A phenylalanine on a strand of the target, a MaoC-like domain-containing protein from Pseudomonadota, meets both helices of a 63-residue minibinder.

Target sequence: MRGEPFLLANAHEHIGENLGVSDWVFIDQVQVNVFGEVTRWRTPGHCDPDYAKKGPYGGTIIHGFHMMSLLSHFYRDVGLWPEDGQNPLNYGLDKVRVLKPVVIGDGVRLRSHISLLDVQDKGKGEYLMKTCHEIEVYDMPDRALYAEYLTYWFPRKEME

Starting binder: MTWEEIRELRKELDEILFKLSEILRKTKDPEFKEKIRKIMKEYEEEYFEILKEFIYEYYRRRR

Backbone model:
């Protein structure tokens, strides 16, 4: 796939293929506390390390929805944007599973392994794309999150 | 300062914080570990102060 243009119009030929692996992002307690404030999700198991160290995981854990919120970034970071599409909208998610708690500690690195699951032609050059994300935590063997991410693409207009 | 410069700053900070976290994993001296943790926290907090000041100045110009 790499080295040739990626097109929505022929993406169905690549269903099942690996689209790539994102770069790492670094997430720490400060960021989790900010996410907690913005989402009003301030429970001490996420946001209070002193409280959480006495809990079932020995420390605070990242919000599962925080990991989900990174999917758009991970896709952009892979850099495989279809040349015949533009203005993708977050359409939704089909299947999502938070597979294990991720203890924050001194900070964690997350990245996503992205593959193409499906592409639906919606007519008029519009396409509904479904990608699979499997989020890896640095130096851990099992994935932390599985997601089937839906993006709705519009046809690219010629630009100046 | 632009949004692009903020994005690049975040990317560079992520790399620095990762390298410091690797030092923490390899270091056994608890006093040195605590110094590194303090540095990491201060860098992260300073990033959000920079972002906050940028956002405030951005909106002030548009008033």
């Amino acid at each position: 796939m790499r080295g040739e243009p990626f097109l929505l119009a022929n993406a169905h030929e690549h269903i099942g293929e690996n689209l790539g692996v994102s770069d790492w992002v670094f997430i720490d307690q400060v960021q989790v506390n900010v996410f907690g404030e913005v989402t009003r999700w301030r429970t001490p198991g996420h946001c209070d390390p002193d409280y959480a160290k006495k809990g079932p995981y020995g420390g605070t854990i990242i919000h599962g929805f925080h990991m989900m919120s990174l999917l758009s970034h991970f896709y952009r970071d892979v850099g495989l944007w279809p040349e015949d599409g533009q203005n993708p909208l977050n359409y939704g998610l089909d299947k999502v599973r938070v597979l294990k708690p991720v203890v924050i500690g001194d900070g964690v690195r997350l990245r996503s392994h992205i593959s193409l699951l499906d592409v639906q032609d919606k007519g008029k050059g519009e396409y509904l794309m479904k990608t699979c994300h499997e989020i890896e935590v640095y130096d851990m063997p099992d994935r932390a999150l599985y997601a089937e991410y839906l993006t709705y693409w519009f046809p690219r207009k010629e630009m100046e | 300062m632009t949004w692009e410069e903020i994005r690049e700053l975040r990317k560079e900070l992520d790399e620095i914080l990762f390298k410091l976290s690797e030092i923490l994993r390899k270091t056994k001296d608890p006093e040195f570990k605590e110094k590194i943790r303090k540095i990491m926290k201060e860098y992260e907090e300073e990033y959000f102060e920079i972002l906050k000041e940028f956002i405030y100045e951005y909106y002030r110009r548009r008033r």

That target residue is F26. Around it lie the target's R109 on a strand, D28 and D106 in loops, and V30, Q31 and V34 on a helix. Every structure and binding outcome here is computed, not measured. Each step modifies the running best, initially the starting binder.

## Step 1: L24N/E44N

Binder L24 rests against target D106, while binder E44 touches target V30, Q31 and the like-charged D28. What happens when both become asparagine?

Predicted affinity decreases sharply. The model cannot place this variant reliably, so no contacts reveal which substitution is responsible.

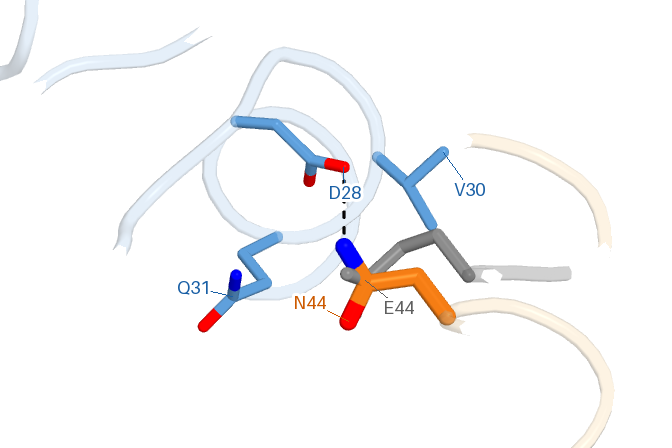
Binder E44N beside target D28, V30 and Q31, with the old side chain gray, the new one orange and target residues blue. These views use one predicted model apiece and draw its polar contacts as dashes; the description keeps to bonds found in a majority of the models.

## Step 2: L17M/E45I

L17 on the binder's first helix touches target F26, and E45 on its second touches target V30. How does L17M/E45I fare?

It outperforms the start in silico by a wide margin and becomes the running best. Both positions keep their partners. Binder F18 trades target Y138 for W24, V25 and a backbone hydrogen bond to R109, while binder S21 loses its packing against F26. Isoleucine probably suits the nonpolar V30 better than glutamate, and flexible methionine may help the first helix settle, but their effects cannot be separated.

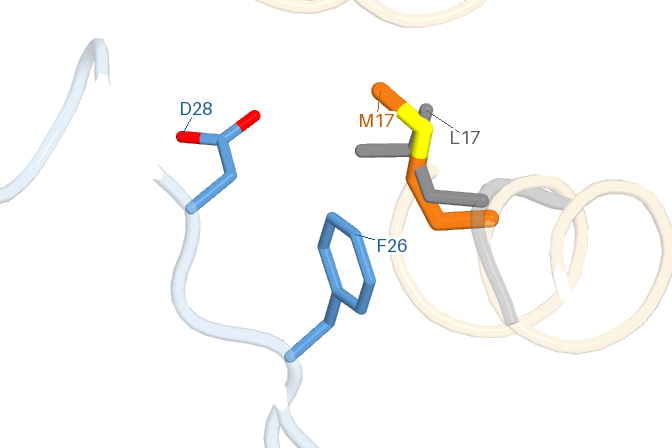
Binder L17M beside target F26 and D28.

## Step 3: E8Q/L24V/F48L

In the binder, E8 has no lasting partner, L24 meets target D106, and F48 covers target V30, Q31 and V34. What does E8Q/L24V/F48L do?

The variant is expected to be a weaker binder. V24 only grazes D106, and L48 keeps just V34. Either smaller side chain could account for the decline.

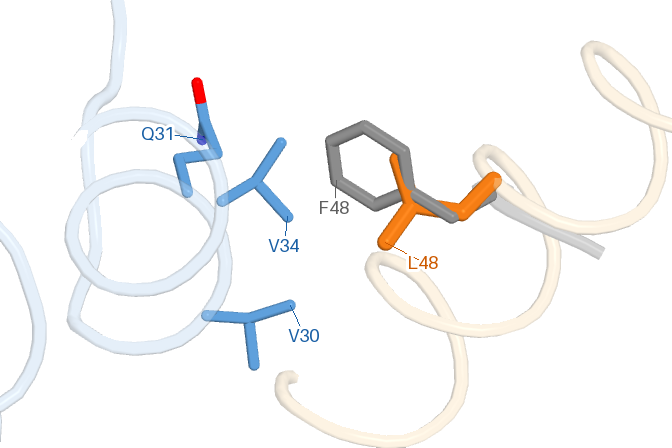
Binder F48L with target V30, Q31 and V34.

## Step 4: M17A/R37Y/E44A

Binder M17 touches target F26, and binder R37 forms a salt bridge with target D106. Binder E44 lies against target D28 and V30 and hydrogen-bonds to Q31. Where does M17A/R37Y/E44A lead?

By the model, it is far less likely to bind. A17 still touches F26, Y37 meets D106 without a salt bridge, and A44 retains only V30. Binder D14 loses its hydrogen bond to the F26 backbone, binder I45 leaves V30, and binder R25 approaches the like-charged target R109. The cost is plausibly shared between lost polar bonds and thinner packing.

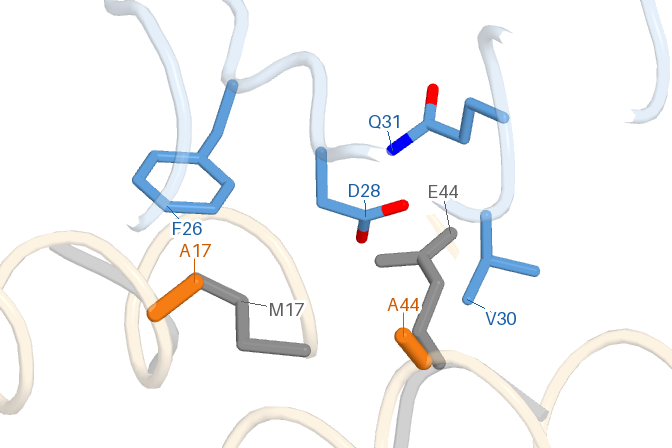
Binder E44A and M17A with target F26, D28, V30 and Q31.

## Step 5: E22I/R25H/R37V

Binder E22 forms a salt bridge with target R109 and a hydrogen bond with target Y138. The binder's R25 has no steady partner, and its R37 pairs with target D106. What follows from E22I/R25H/R37V?

Predicted affinity decreases steeply, and no dependable arrangement emerges. Nonpolar side chains cannot form either salt bridge, which is a likely cause.

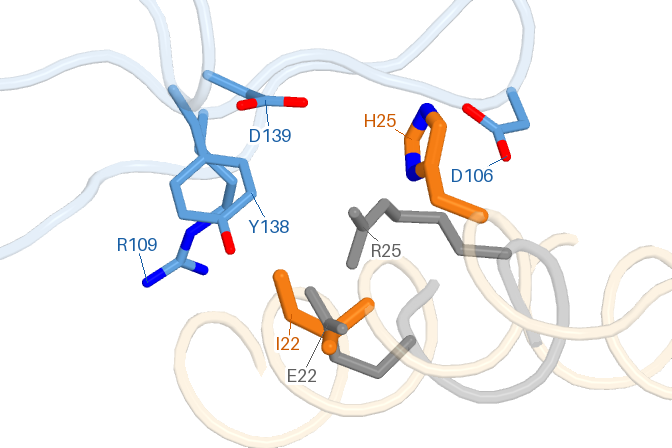
Binder E22I and R25H near target D106, R109 and Y138.

## Step 6: R7Y/L24V

Binder R7 makes no regular contact, whereas binder L24 leans on target D106. How does R7Y/L24V compare?

It underperforms in silico. V24 hardly reaches D106, and binder F18 leaves target W24, V25 and F26 for Y138, while binder S21 regains F26. Suspicion falls on valine, which is shorter than leucine and less suited to a helix.

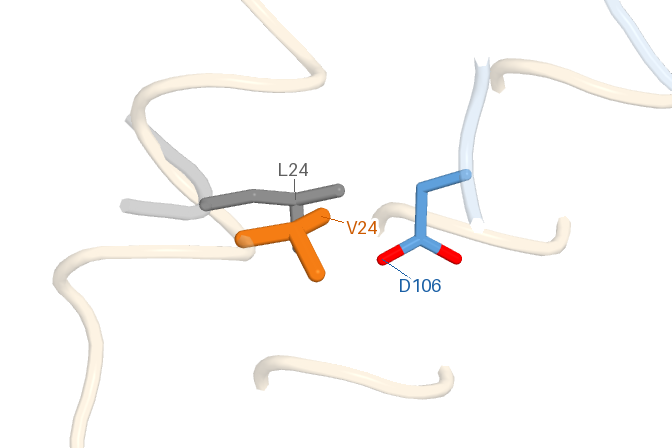
Binder L24V next to target D106.

## Step 7: E22D/R25K/E44S

Binder E22 engages target R109 and Y138, binder R25 lacks a partner, and binder E44 sits against target D28, V30 and Q31. What comes of shortening all three with E22D/R25K/E44S?

Predicted affinity increases, and these substitutions join the running best. D22 keeps the salt bridge to R109, K25 brushes Y138, and S44 hydrogen-bonds to D28 while touching V30. Replacing repulsion between two acids with a hydrogen bond is a plausible explanation, though serine is not tested alone.

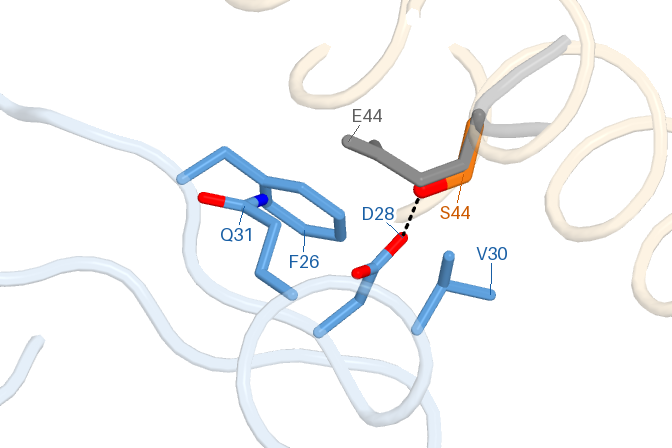
Binder E44S among target F26, D28, V30 and Q31.

## Step 8: R7Y/K11R/E53K

Binder R7, K11 and E53 sit on the helices without steadily touching the target. Does R7Y/K11R/E53K matter?

Predicted affinity stays about level, so the running best stands. None of the replacements finds a partner, which may explain why even a charge reversal is tolerated.

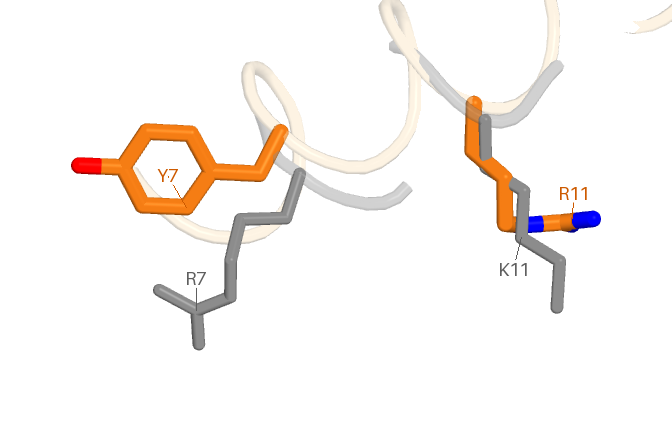
Binder K11R and R7Y, with no target residue close enough to draw.

## Step 9: R7Y/K11R

What happens with just R7Y/K11R, at two binder positions lacking regular target contacts?

The variant roughly matches the running best in silico and is not kept. Neither new residue engages the target. This strengthens the case against L24V in step 6.

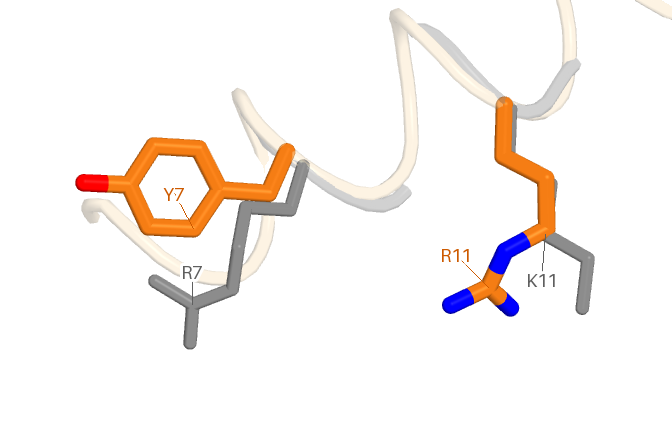
Binder R7Y and K11R, with no target residue in drawing range.

## Step 10: D14T/F18Y/R37Y

Binder D14 touches target V25 and F26 and hydrogen-bonds to the latter's backbone. Binder F18 lies across target W24, V25, F26 and R109, and binder R37 pairs with target D106. How does the model judge D14T/F18Y/R37Y?

It finds binding much less likely and settles on no reliable complex. The lost charge at 37, an altered hydrogen bond at 14 or an awkward hydroxyl at 18 could each contribute.

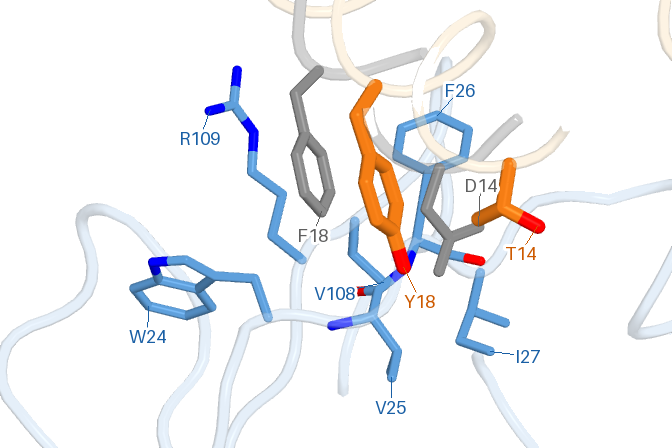
Binder F18Y and D14T, laid onto the earlier design's pose, near target W24, V25, F26 and R109.

## Step 11: M17H/M40R

Binder M17 and M40 reach target F26 from different helices. What is the effect of M17H/M40R?

A much weaker binder is expected. Both replacements still touch F26, and R40 even adds a hydrogen bond to the backbone of target D106, so the contacts alone do not explain it. Perhaps burying polar groups beside the ring costs more than that bond repays.

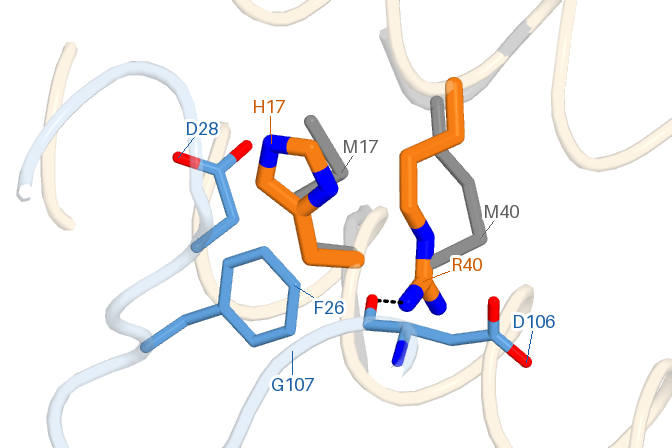
Binder M40R and M17H with target F26, D28 and D106.

## Step 12: F18L/L24H/F48M

Binder F18 spans target W24, V25, F26 and R109, binder L24 meets target D106, and binder F48 covers target V30, Q31 and V34. What does F18L/L24H/F48M bring?

It underperforms badly in silico. L18 loses V25 and the backbone hydrogen bond to R109, and M48 holds only V34. H24 hydrogen-bonds to D106 and binder K25 settles against target Y138, but binder R37 loses its salt bridge and binder D14 lets go of F26. The new contacts apparently cannot offset such widespread losses.

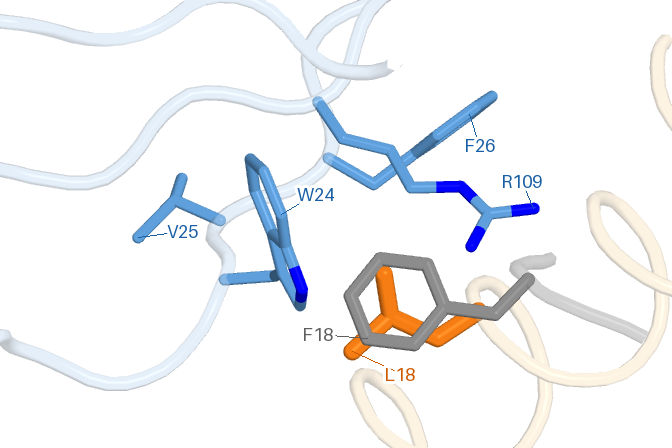
Binder F18L against target W24, V25, F26 and R109.

## Step 13: S21A/L24V/F48L

Binder S21 skims target F26 and R109, while the binder's L24 and F48 rest on target D106 and the target helix, respectively. Which way does S21A/L24V/F48L go?

Predicted affinity decreases. A21 remains peripheral, L48 keeps target V30 and V34, and V24 again scarcely meets D106. That weakened contact recurs from steps 3 and 6, pointing toward valine.

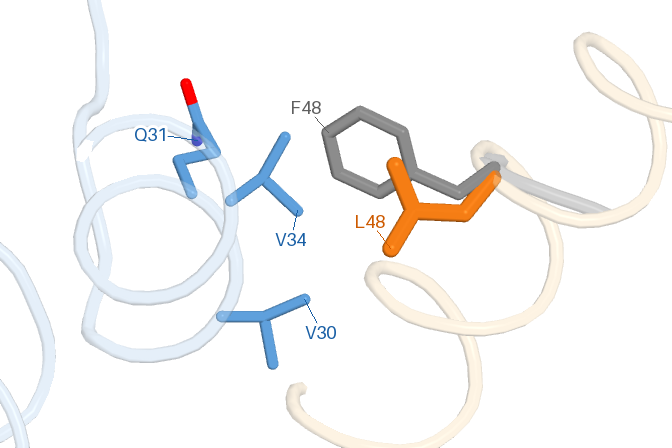
Binder F48L facing target V30, Q31 and V34.

## Step 14: R10T/I45Y

Binder R10 lightly brushes target F26 and Q31, and binder I45 sits on target V30. What about R10T/I45Y?

The variant is far less likely to bind, by the model, and its placement is uncertain. Tyrosine may be too bulky beside V30, although a contribution from R10T cannot be excluded.

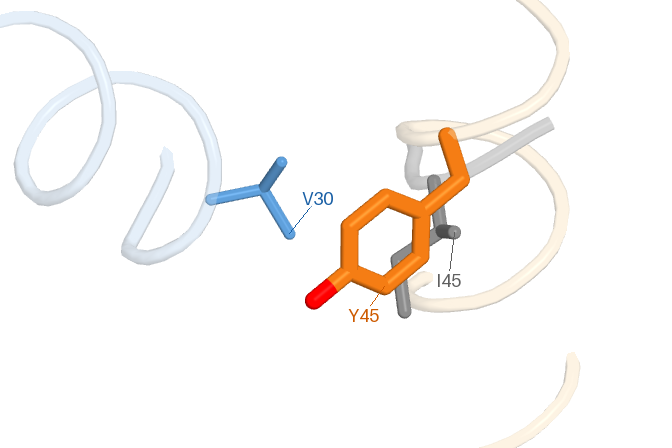
Binder I45Y beside target V30.

## Step 15: K11R/R63Q

Neither K11 on the binder's first helix nor R63 at its tail holds on to the target. How does K11R/R63Q turn out?

Predicted affinity is essentially unchanged, and the running best stays. Both replacements remain without steady partners, consistent with positions outside the interface.

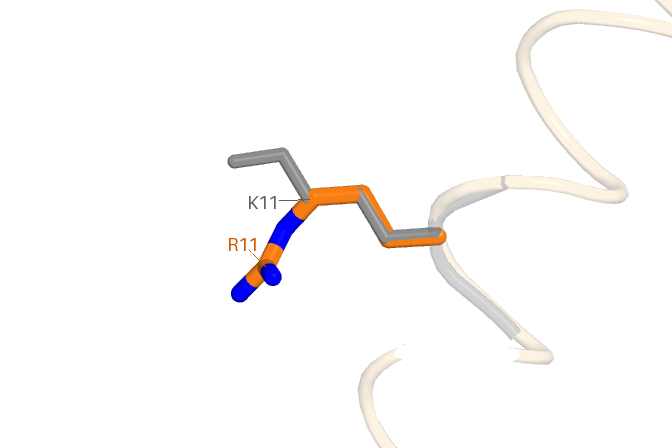
Binder K11R, with no target residue near enough to show.

## Step 16: T2S/F48L

Binder T2 lies in a loop with no regular partner, and binder F48 touches target V30, Q31 and V34. What results from T2S/F48L?

It is expected to bind about equally well and is not carried forward. S2 stays free, while L48 retains V30 and V34. Leucine seems sufficient for these valines, further implicating L24V in step 13.

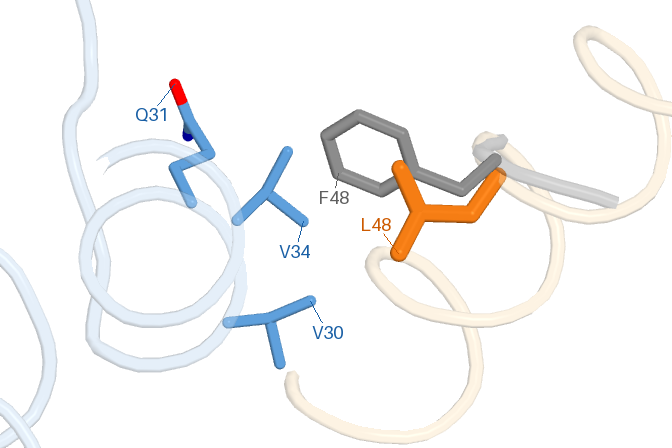
Binder F48L alongside target V30, Q31 and V34.

## Step 17: D22W/M40F

Binder D22 pairs with target R109, and binder M40 contacts target F26. How do the aromatic rings of D22W/M40F perform?

The design greatly underperforms in silico, with no trustworthy bound structure. Tryptophan cannot keep the salt bridge, and rigid phenylalanine may crowd F26 where methionine can bend.

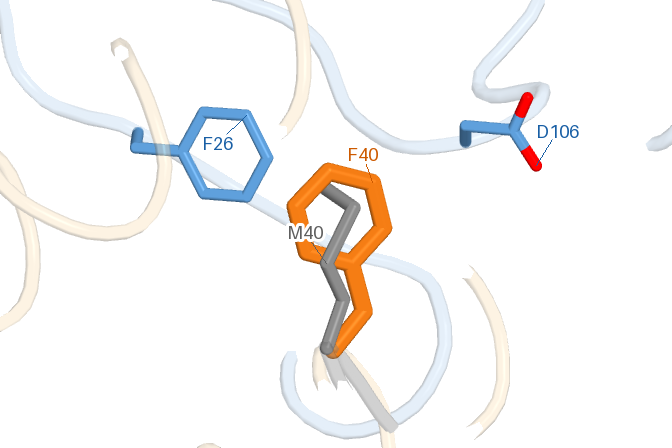
Binder M40F near target F26 and D106.

## Step 18: R10Y/S44W/F48Q

Binder R10 grazes target F26 and Q31, binder S44 bonds to target D28 beside V30, and binder F48 covers the target helix. What happens with R10Y/S44W/F48Q?

Predicted affinity decreases markedly, and the model finds no convincing placement. Tryptophan probably overfills the space by D28, while polar glutamine may suit the target's valines poorly.

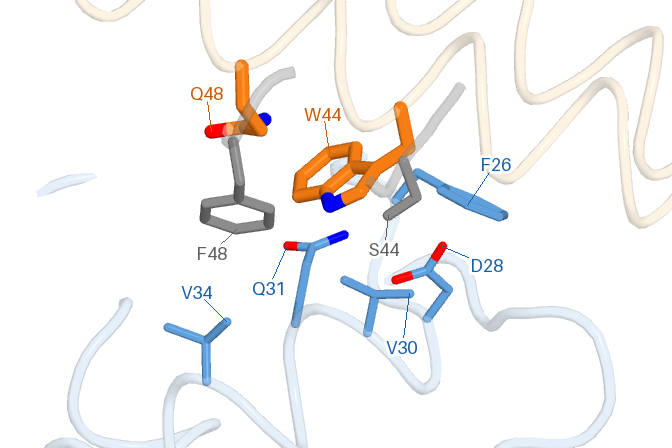
Binder S44W and F48Q with target F26, D28, V30, Q31 and V34.

## What the target asks of a binder

The overall best comes from step 7. It carries L17M/E22D/R25K/E44S/I45 in place of E45, and is expected to be a much stronger binder than the start.

Final binder: MTWEEIRELRKELDEIMFKLSDILKKTKDPEFKEKIRKIMKEYSIEYFEILKEFIYEYYRRRR

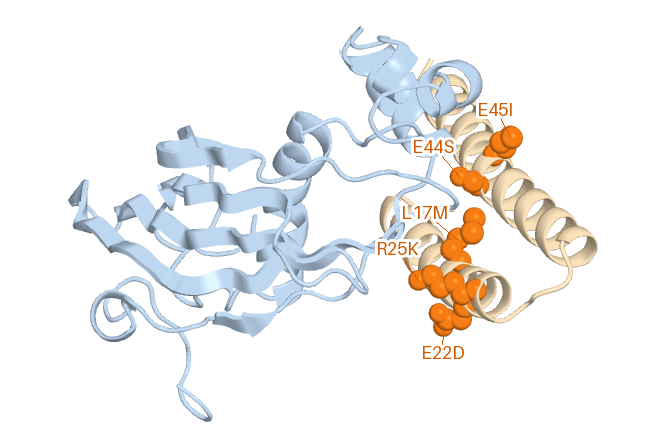
The whole final complex, with the target pale blue, the binder pale orange and side chains that differ from the start as orange spheres.

The predictions favor a nonpolar center, with binder M17 and M40 around target F26 and binder F18 across target W24, V25, F26 and R109. Against target V30 and V34, they favor isoleucine at binder position 45 and phenylalanine or leucine at 48.

Around that center, the favored design matches polar partners: binder D14 with the target F26 backbone, an acid at binder position 22 with target R109, binder R37 with target D106, and the small hydroxyl of binder S44 with target D28. Leucine at binder position 24 reaches D106 where valine falls short. Binder positions 2, 7, 11, 53 and 63 appear to tolerate the substitutions tried.

Because substitutions come in groups, these individual preferences are inferences. Taken together, the predictions argue against removing the salt bridges, replacing the methionines around F26 with polar residues, or putting large aromatics at binder positions 44 and 45.